# Shaping a nanobody against NrdH-redoxin

The target is NrdH-redoxin: MQERQTAAIVMYTTDWCPDCWRAKEIMKAMQVPYTEVNIIHDEEAAEEVIRLNNGYRSVPTIVFPDGTVLTEPNTTTLVHKLQSLQ

The starting nanobody, numbered sequentially: QVQLVETGGGLVQPGGSLRLSCTASGFTSKLSIDYWVRQAPGKGLEWLSGILVSGGRTSYARSVKGRFTISRDNAKNTLYLQMNSLQPDDTAVYFCVKEVFDILVLEMIDYWGQGTQVTVSS

Co-folded model of the target and the binder:
Amino acid sequence: MQERQTAAIVMYTTDWCPDCWRAKEIMKAMQVPYTEVNIIHDEEAAEEVIRLNNGYRSVPTIVFPDGTVLTEPNTTTLVHKLQSLQ
Amino acid sequence: QVQLVETGGGLVQPGGSLRLSCTASGFTSKLSIDYWVRQAPGKGLEWLSGILVSGGRTSYARSVKGRFTISRDNAKNTLYLQMNSLQPDDTAVYFCVKEVFDILVLEMIDYWGQGTQVTVSS
């Protein structure tokens, strides 16, 4: 039985991504740590994003330790999710 | 108090150049999306170019790509728009905008300058 080794939030991004930048600013302002994974030069990460998003390379894609995945969340959705972690 | 002040507008002949500046003060966040928009007489707002402050990434509307260049001087907290090969239809009021997440209201907030007039005319 394999257990998840990380409780860290993972955010998949690209180089030019204003929505990713907004998500990062929100996470930082609310003091919620995360690991950024840029998919431009990481084929395994890009394939994971595609898998999570039914074939689309949608960013930002944010994976939470509870298994929740937010894809391109608006500010309200992201803020509500982050508040629930408190 | 947060403030954005545009300068550098004016009258220029077709084919000429101008450099717009937008100096920000009073902001505590180092993260923002900065962009330029313009409003020509009788028209709506047109987004021109944006820059991600943290990464230096830029993007341009097709109408200005190759003629306009967005940049920042982070030490001076100043946003620039270098405008080359200006045409009469570039005549407009130009605004700088800074988009920042406000932790007190938990929203993305746009801050606007008062605008600077650019007139391209013989």

Every structure here is computed, and each effect on binding is a model's judgment of the interface, not a measurement.

## The hydrophobic side chains of CDR1 and CDR3

The first mutant, V100→I/F101→N in the nanobody's CDR3, is predicted to diminish binding sharply. V100 only grazes target E25, but F101 rests against a greasy target patch of I26, A29, M30 and V79. Small, polar asparagine probably covers it poorly, though the model cannot place this mutant reliably. The starting design remains the current lead.

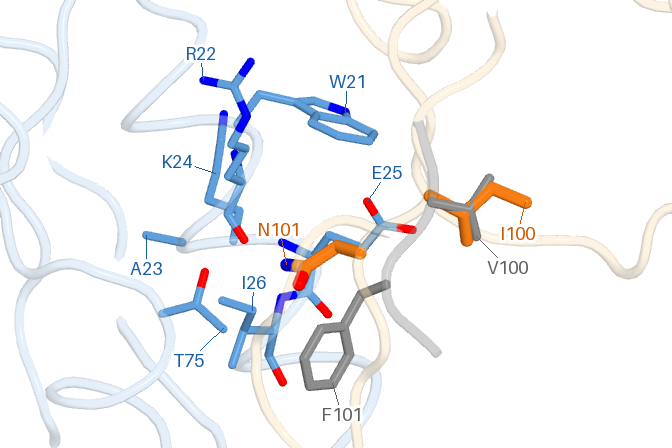
V100→I/F101→N overlaid on the lead's pose near target E25 and I26, with old side chains gray, new ones orange and target residues blue. The close-ups each come from a single predicted structure, whose polar contacts are dashed; the text counts only contacts that most of the models share.

L31→Q/F101→Y/L106→Y is strongly disfavored by the calculation. In the lead, CDR1's L31 lies along target E25 and K28, while CDR3's L106 meets target V79. Each replacement adds a polar group to a nonpolar side chain's site, but without a dependable pose the blame cannot be divided.

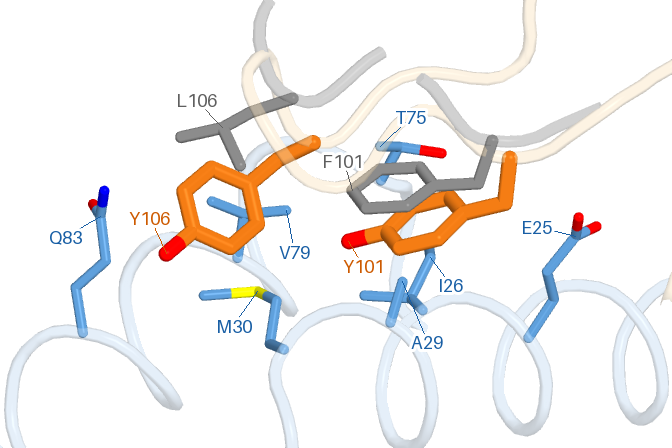
F101→Y and L106→Y overlaid near target I26, M30 and V79.

With L31→W/I33→Q in CDR1, the nanobody is far less likely to bind, by the model. I33 normally sits against target W21 and R22, and the mutant finds no convincing position. Glutamine may be too polar there, or tryptophan too large at 31.

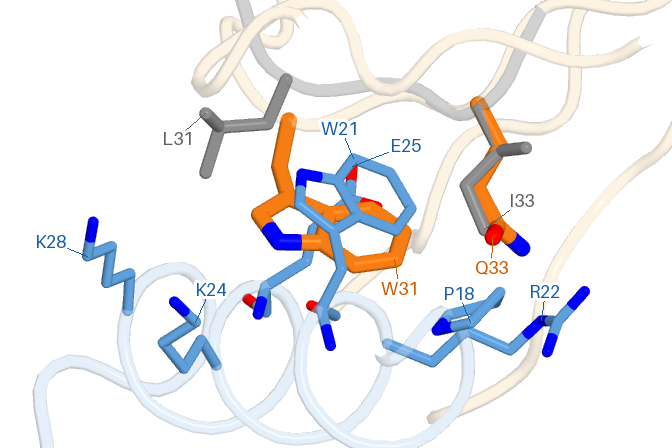
L31→W/I33→Q overlaid near target W21, R22 and E25.

S32→T/L52→Y/F101→M, one replacement in each CDR, is predicted to be harmful. S32 merely brushes target E25, whereas L52 leans on target W21. The new contacts are uncertain; flexible methionine may be a poor substitute for the ring of F101, or tyrosine may crowd position 52.

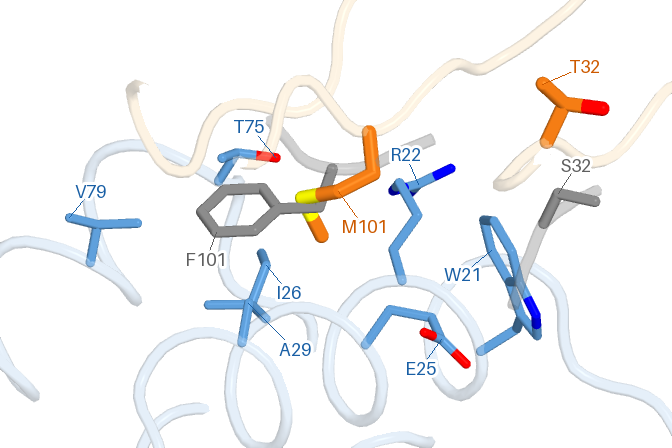
S32→T and F101→M beside target E25, I26 and A29.

## Around target R22, M30 and W21

The calculation disfavors E99→S, a lone replacement in CDR3. E99 lies against target R22 and forms a salt bridge with it. Serine has neither the charge nor the reach, which plausibly explains why the model loses confidence in the complex.

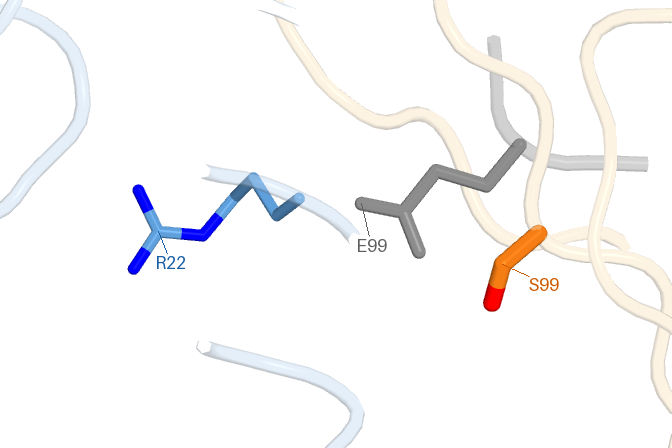
E99→S next to target R22.

S32→D/S59→R/L106→V is predicted to be very harmful. Aspartate could be repelled by target E25, arginine puts a long, charged chain where CDR2's S59 meets target W16, and valine may fall short of target V79. With no trustworthy pose, all of these remain guesses.

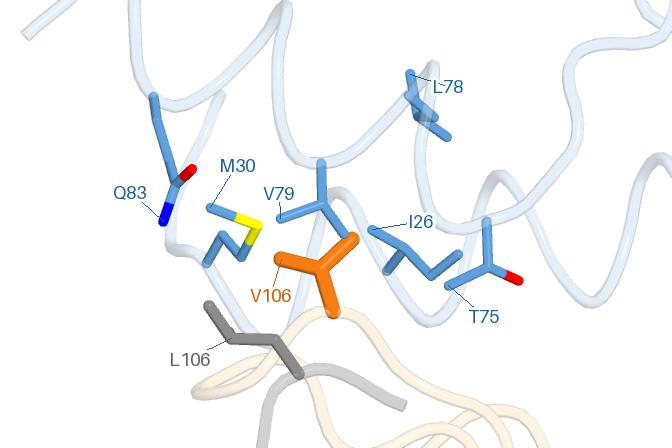
L106→V overlaid near target M30, T75 and V79.

I103→W in CDR3 is predicted to diminish binding greatly. I103 touches target M30, and the mutant cannot be placed with confidence. Both side chains are hydrophobic, so size or shape is the likelier problem.

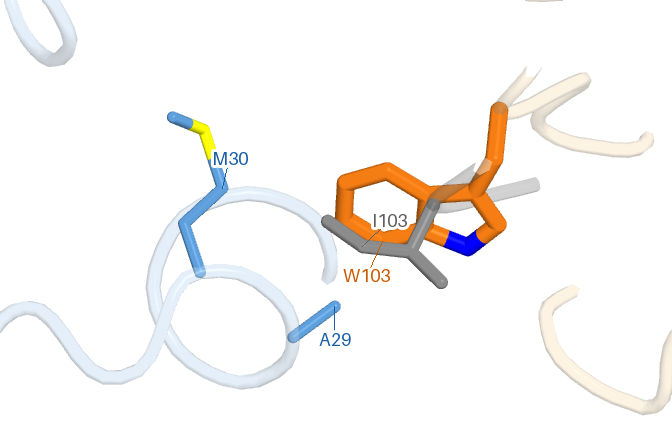
I103→W beside target A29 and M30.

L52→G in CDR2 leaves the design much less likely to bind, by the model. Glycine removes the side chain resting on target W21 and may also loosen the backbone. No clear pose emerges, and the starting design is still the current lead.

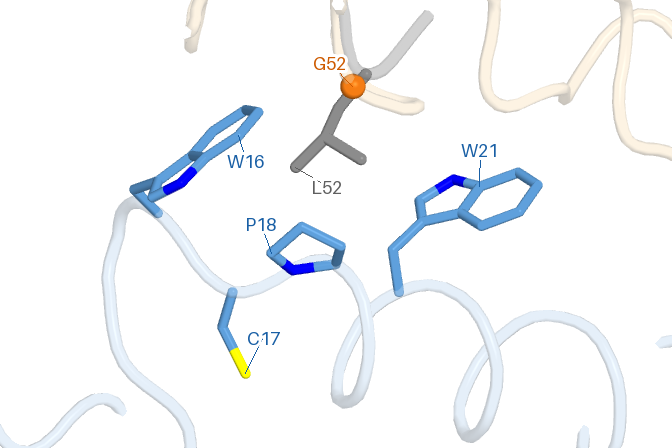
L52→G overlaid near target W16, P18 and W21.

## The stretch of CDR2 facing the target's tryptophans

K30→D/S59→I is predicted to boost binding and becomes the current lead. Position 30 in CDR1 makes no lasting contact before or after. At 59, isoleucine keeps serine's contact with target W16 and also reaches target W21, a natural pairing of an aliphatic chain with aromatic rings. Elsewhere, the nanobody's M108 picks up target T75. The contacts point toward I59, but neither replacement is tested alone.

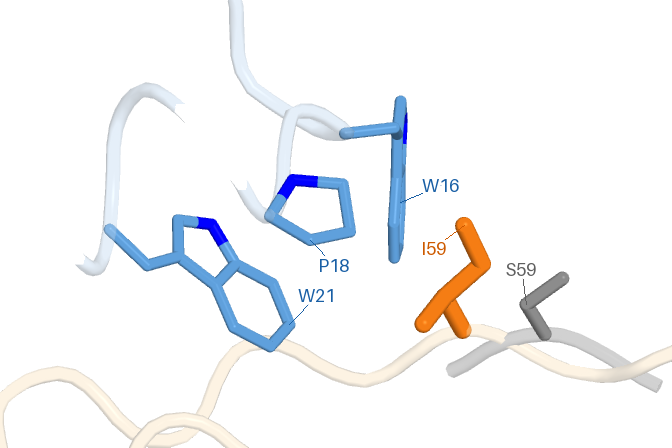
S59→I with target W16, P18 and W21.

R57→E in CDR2 is favored by the calculation and is carried forward too. Arginine lies against target D15 and W21, forming a salt bridge with the aspartate. Glutamate pairs with target K24 instead and hydrogen-bonds to target W21, apparently outweighing the like charge of nearby target E36. The nanobody's S32 backbone and I33 also engage target E25, while M108 lets go of target T75. A charge reversal can evidently work when another partner is within reach.

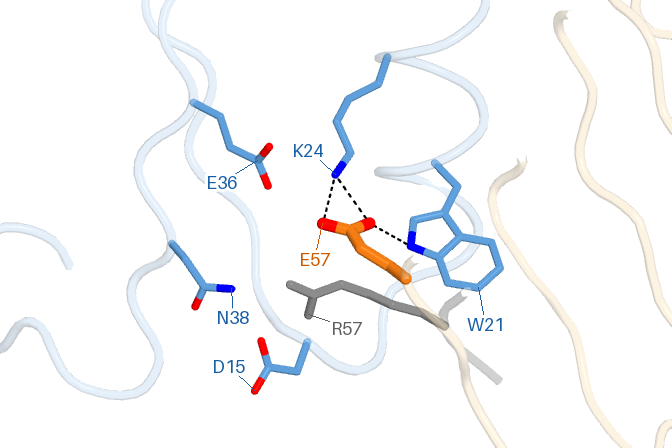
R57→E among target D15, W21, K24 and E36.

## The target helix around E25

L31→I/I103→Y/L106→R is predicted to be severely harmful. In the current lead, L31 covers target E25, K28 and A29, while I103 and L106 meet target M30 and V79. A bulky ring and a charge may suit those last nonpolar spots badly, though the mutant's placement is too uncertain to tell.

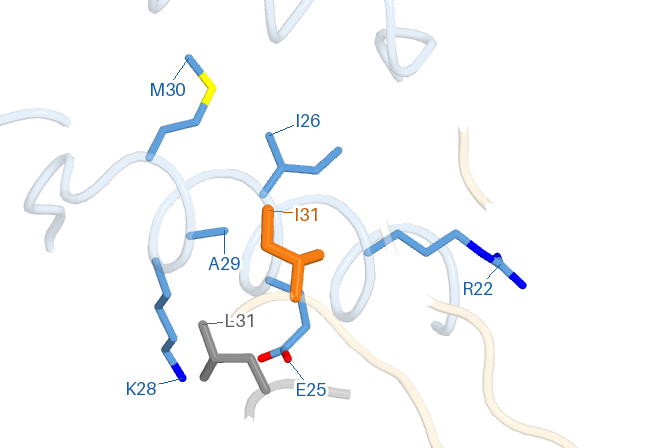
L31→I overlaid near target E25, K28 and A29.

The calculation heavily disfavors L31→I/I103→F. I31 retains target E25 and K28 but loses A29, F103 shifts from target M30 to A29, and I59 loses a contact with target P18. Together with the earlier tryptophan and tyrosine, this suggests that aromatic rings fit poorly at 103.

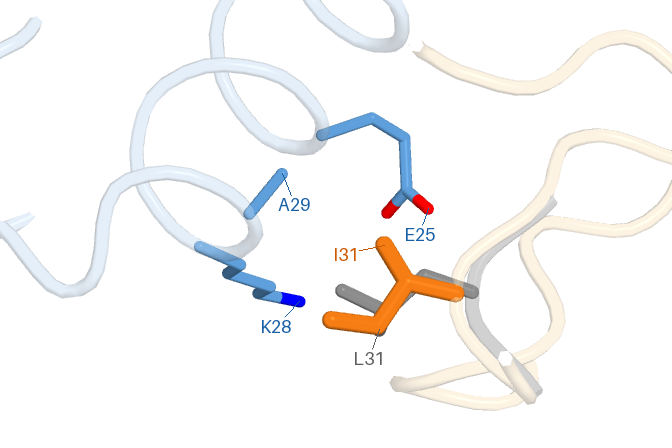
L31→I against target E25, K28 and A29.

V53→R/S54→H in CDR2 makes binding far less likely, by the model. S54 hydrogen-bonds to target E25 and K28, whereas histidine here simply rests against E25. V53 has no stable contact, and arginine only skims that same glutamate. Further away, I59 and I103 lose target P18 and M30, respectively. The missing hydrogen bonds may account for part of the drop.

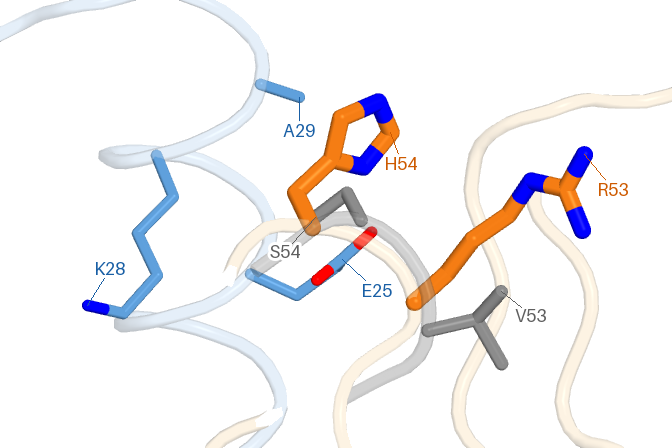
V53→R/S54→H near target E25, K28 and A29, with the old nanobody overlaid on the new pose.

L31→I/S54→H/M108→W is predicted to be helpful and takes over as the current lead. In CDR3, M108 touches only target I26; tryptophan spreads across target R22, E25 and I26 and hydrogen-bonds to T75. This time H54 hydrogen-bonds to target E25 through both backbone and side chain, and lies against K28 and A29. I31 keeps target E25 and A29 but gives up K28.

The neighbors adjust as well. The nanobody's Y35 gains target W21, L52 gains target K24, and the V53 backbone bonds to target E25, while E57 parts from target W21 and I59 from target P18. Both I31 and H54 also appear in disfavored mutants, so a combination's fate need not reflect each member.

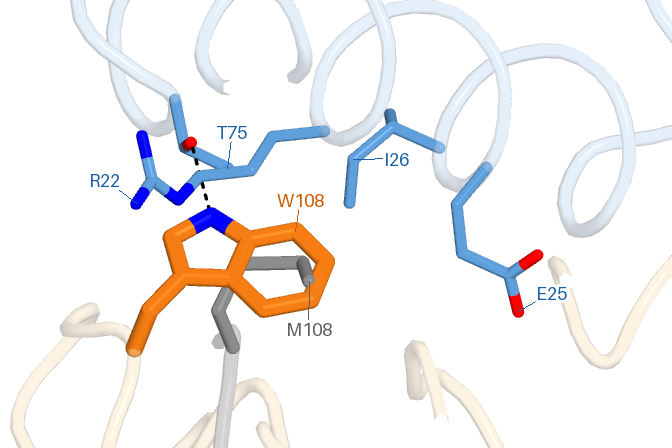
M108→W with target R22, E25, I26 and T75.

W108→Q is predicted to diminish binding steeply. Glutamine preserves the hydrogen bond to target T75 but loses the packing across target R22, E25 and I26, and a new contact between L106 and target H80 does not compensate. Tryptophan's broad ring therefore seems to supply what the hydrogen bond alone cannot.

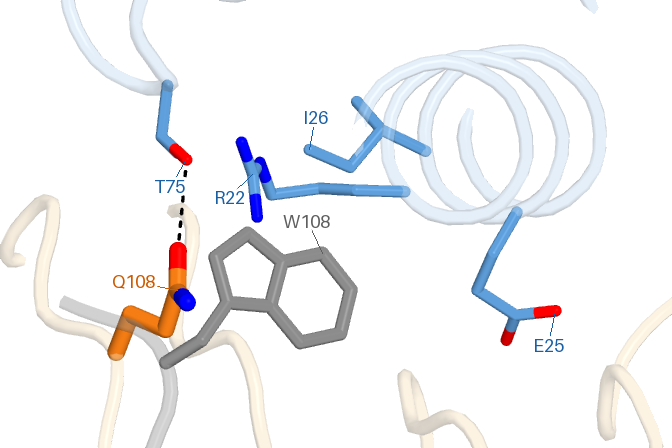
W108→Q with target R22, E25, I26 and T75.

H54→S/I59→S/I103→V is strongly disfavored by the calculation. S54 still hydrogen-bonds to target E25, but the backbone bonds to it from nanobody positions 32, 53 and 54 disappear. S59 keeps target W21 while trading target W16 for a hydrogen bond to the backbone of target D15. Position 103 has no persistent contact in either design, so the serines are the likelier cause.

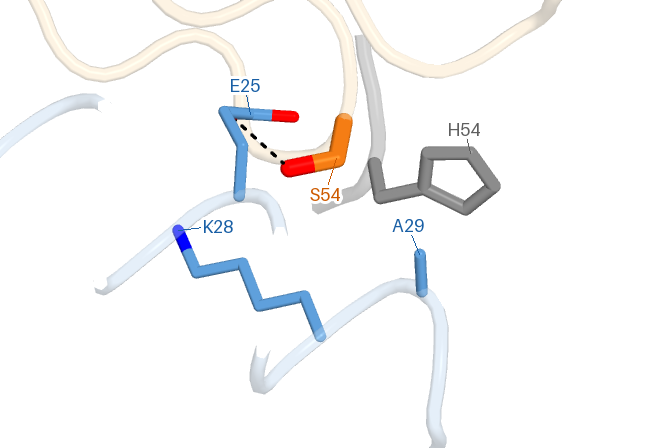
H54→S beside target E25, K28 and A29.

## The whole interface

The best design carries K30→D/L31→I/S54→H/R57→E/S59→I/M108→W. By the model it is far more likely to bind than the start, and its interface is predicted with confidence.

Its sequence: QVQLVETGGGLVQPGGSLRLSCTASGFTSDISIDYWVRQAPGKGLEWLSGILVHGGETIYARSVKGRFTISRDNAKNTLYLQMNSLQPDDTAVYFCVKEVFDILVLEWIDYWGQGTQVTVSS

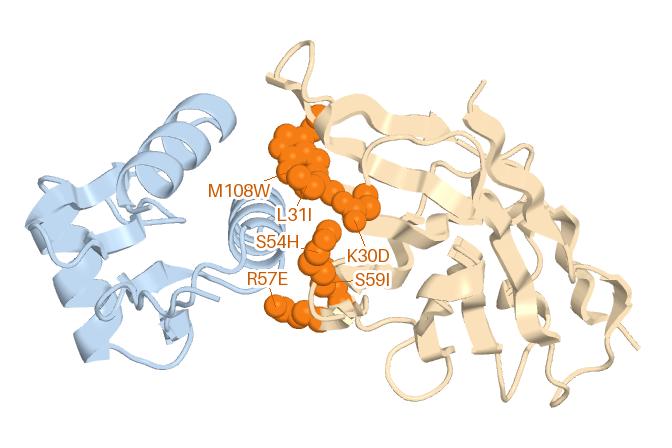
The final complex, with the target pale blue, the nanobody pale orange and the replaced side chains as orange spheres.

The predictions favor a binder that covers the target helix from W21 to A29 with hydrophobic side chains while satisfying its charges. Lone replacements give the firmest evidence, supporting a broad aromatic ring at 108, leucine over glycine at 52, and glutamates at 99 and 57 to pair with target R22 and K24.

Combined replacements and contacts suggest the rest: phenylalanine at 101 against target I26, isoleucine at 59 against target W16 and W21, and aliphatic side chains at 31, 33 and 106. Target E25 appears to want hydrogen-bond donors, supplied here by H54 and the nanobody's backbone.

The calculations argue against aromatic rings at 103, against shrinking 52, 99 or 108, and against trading broad hydrophobic packing for a polar side chain, even one that makes a hydrogen bond.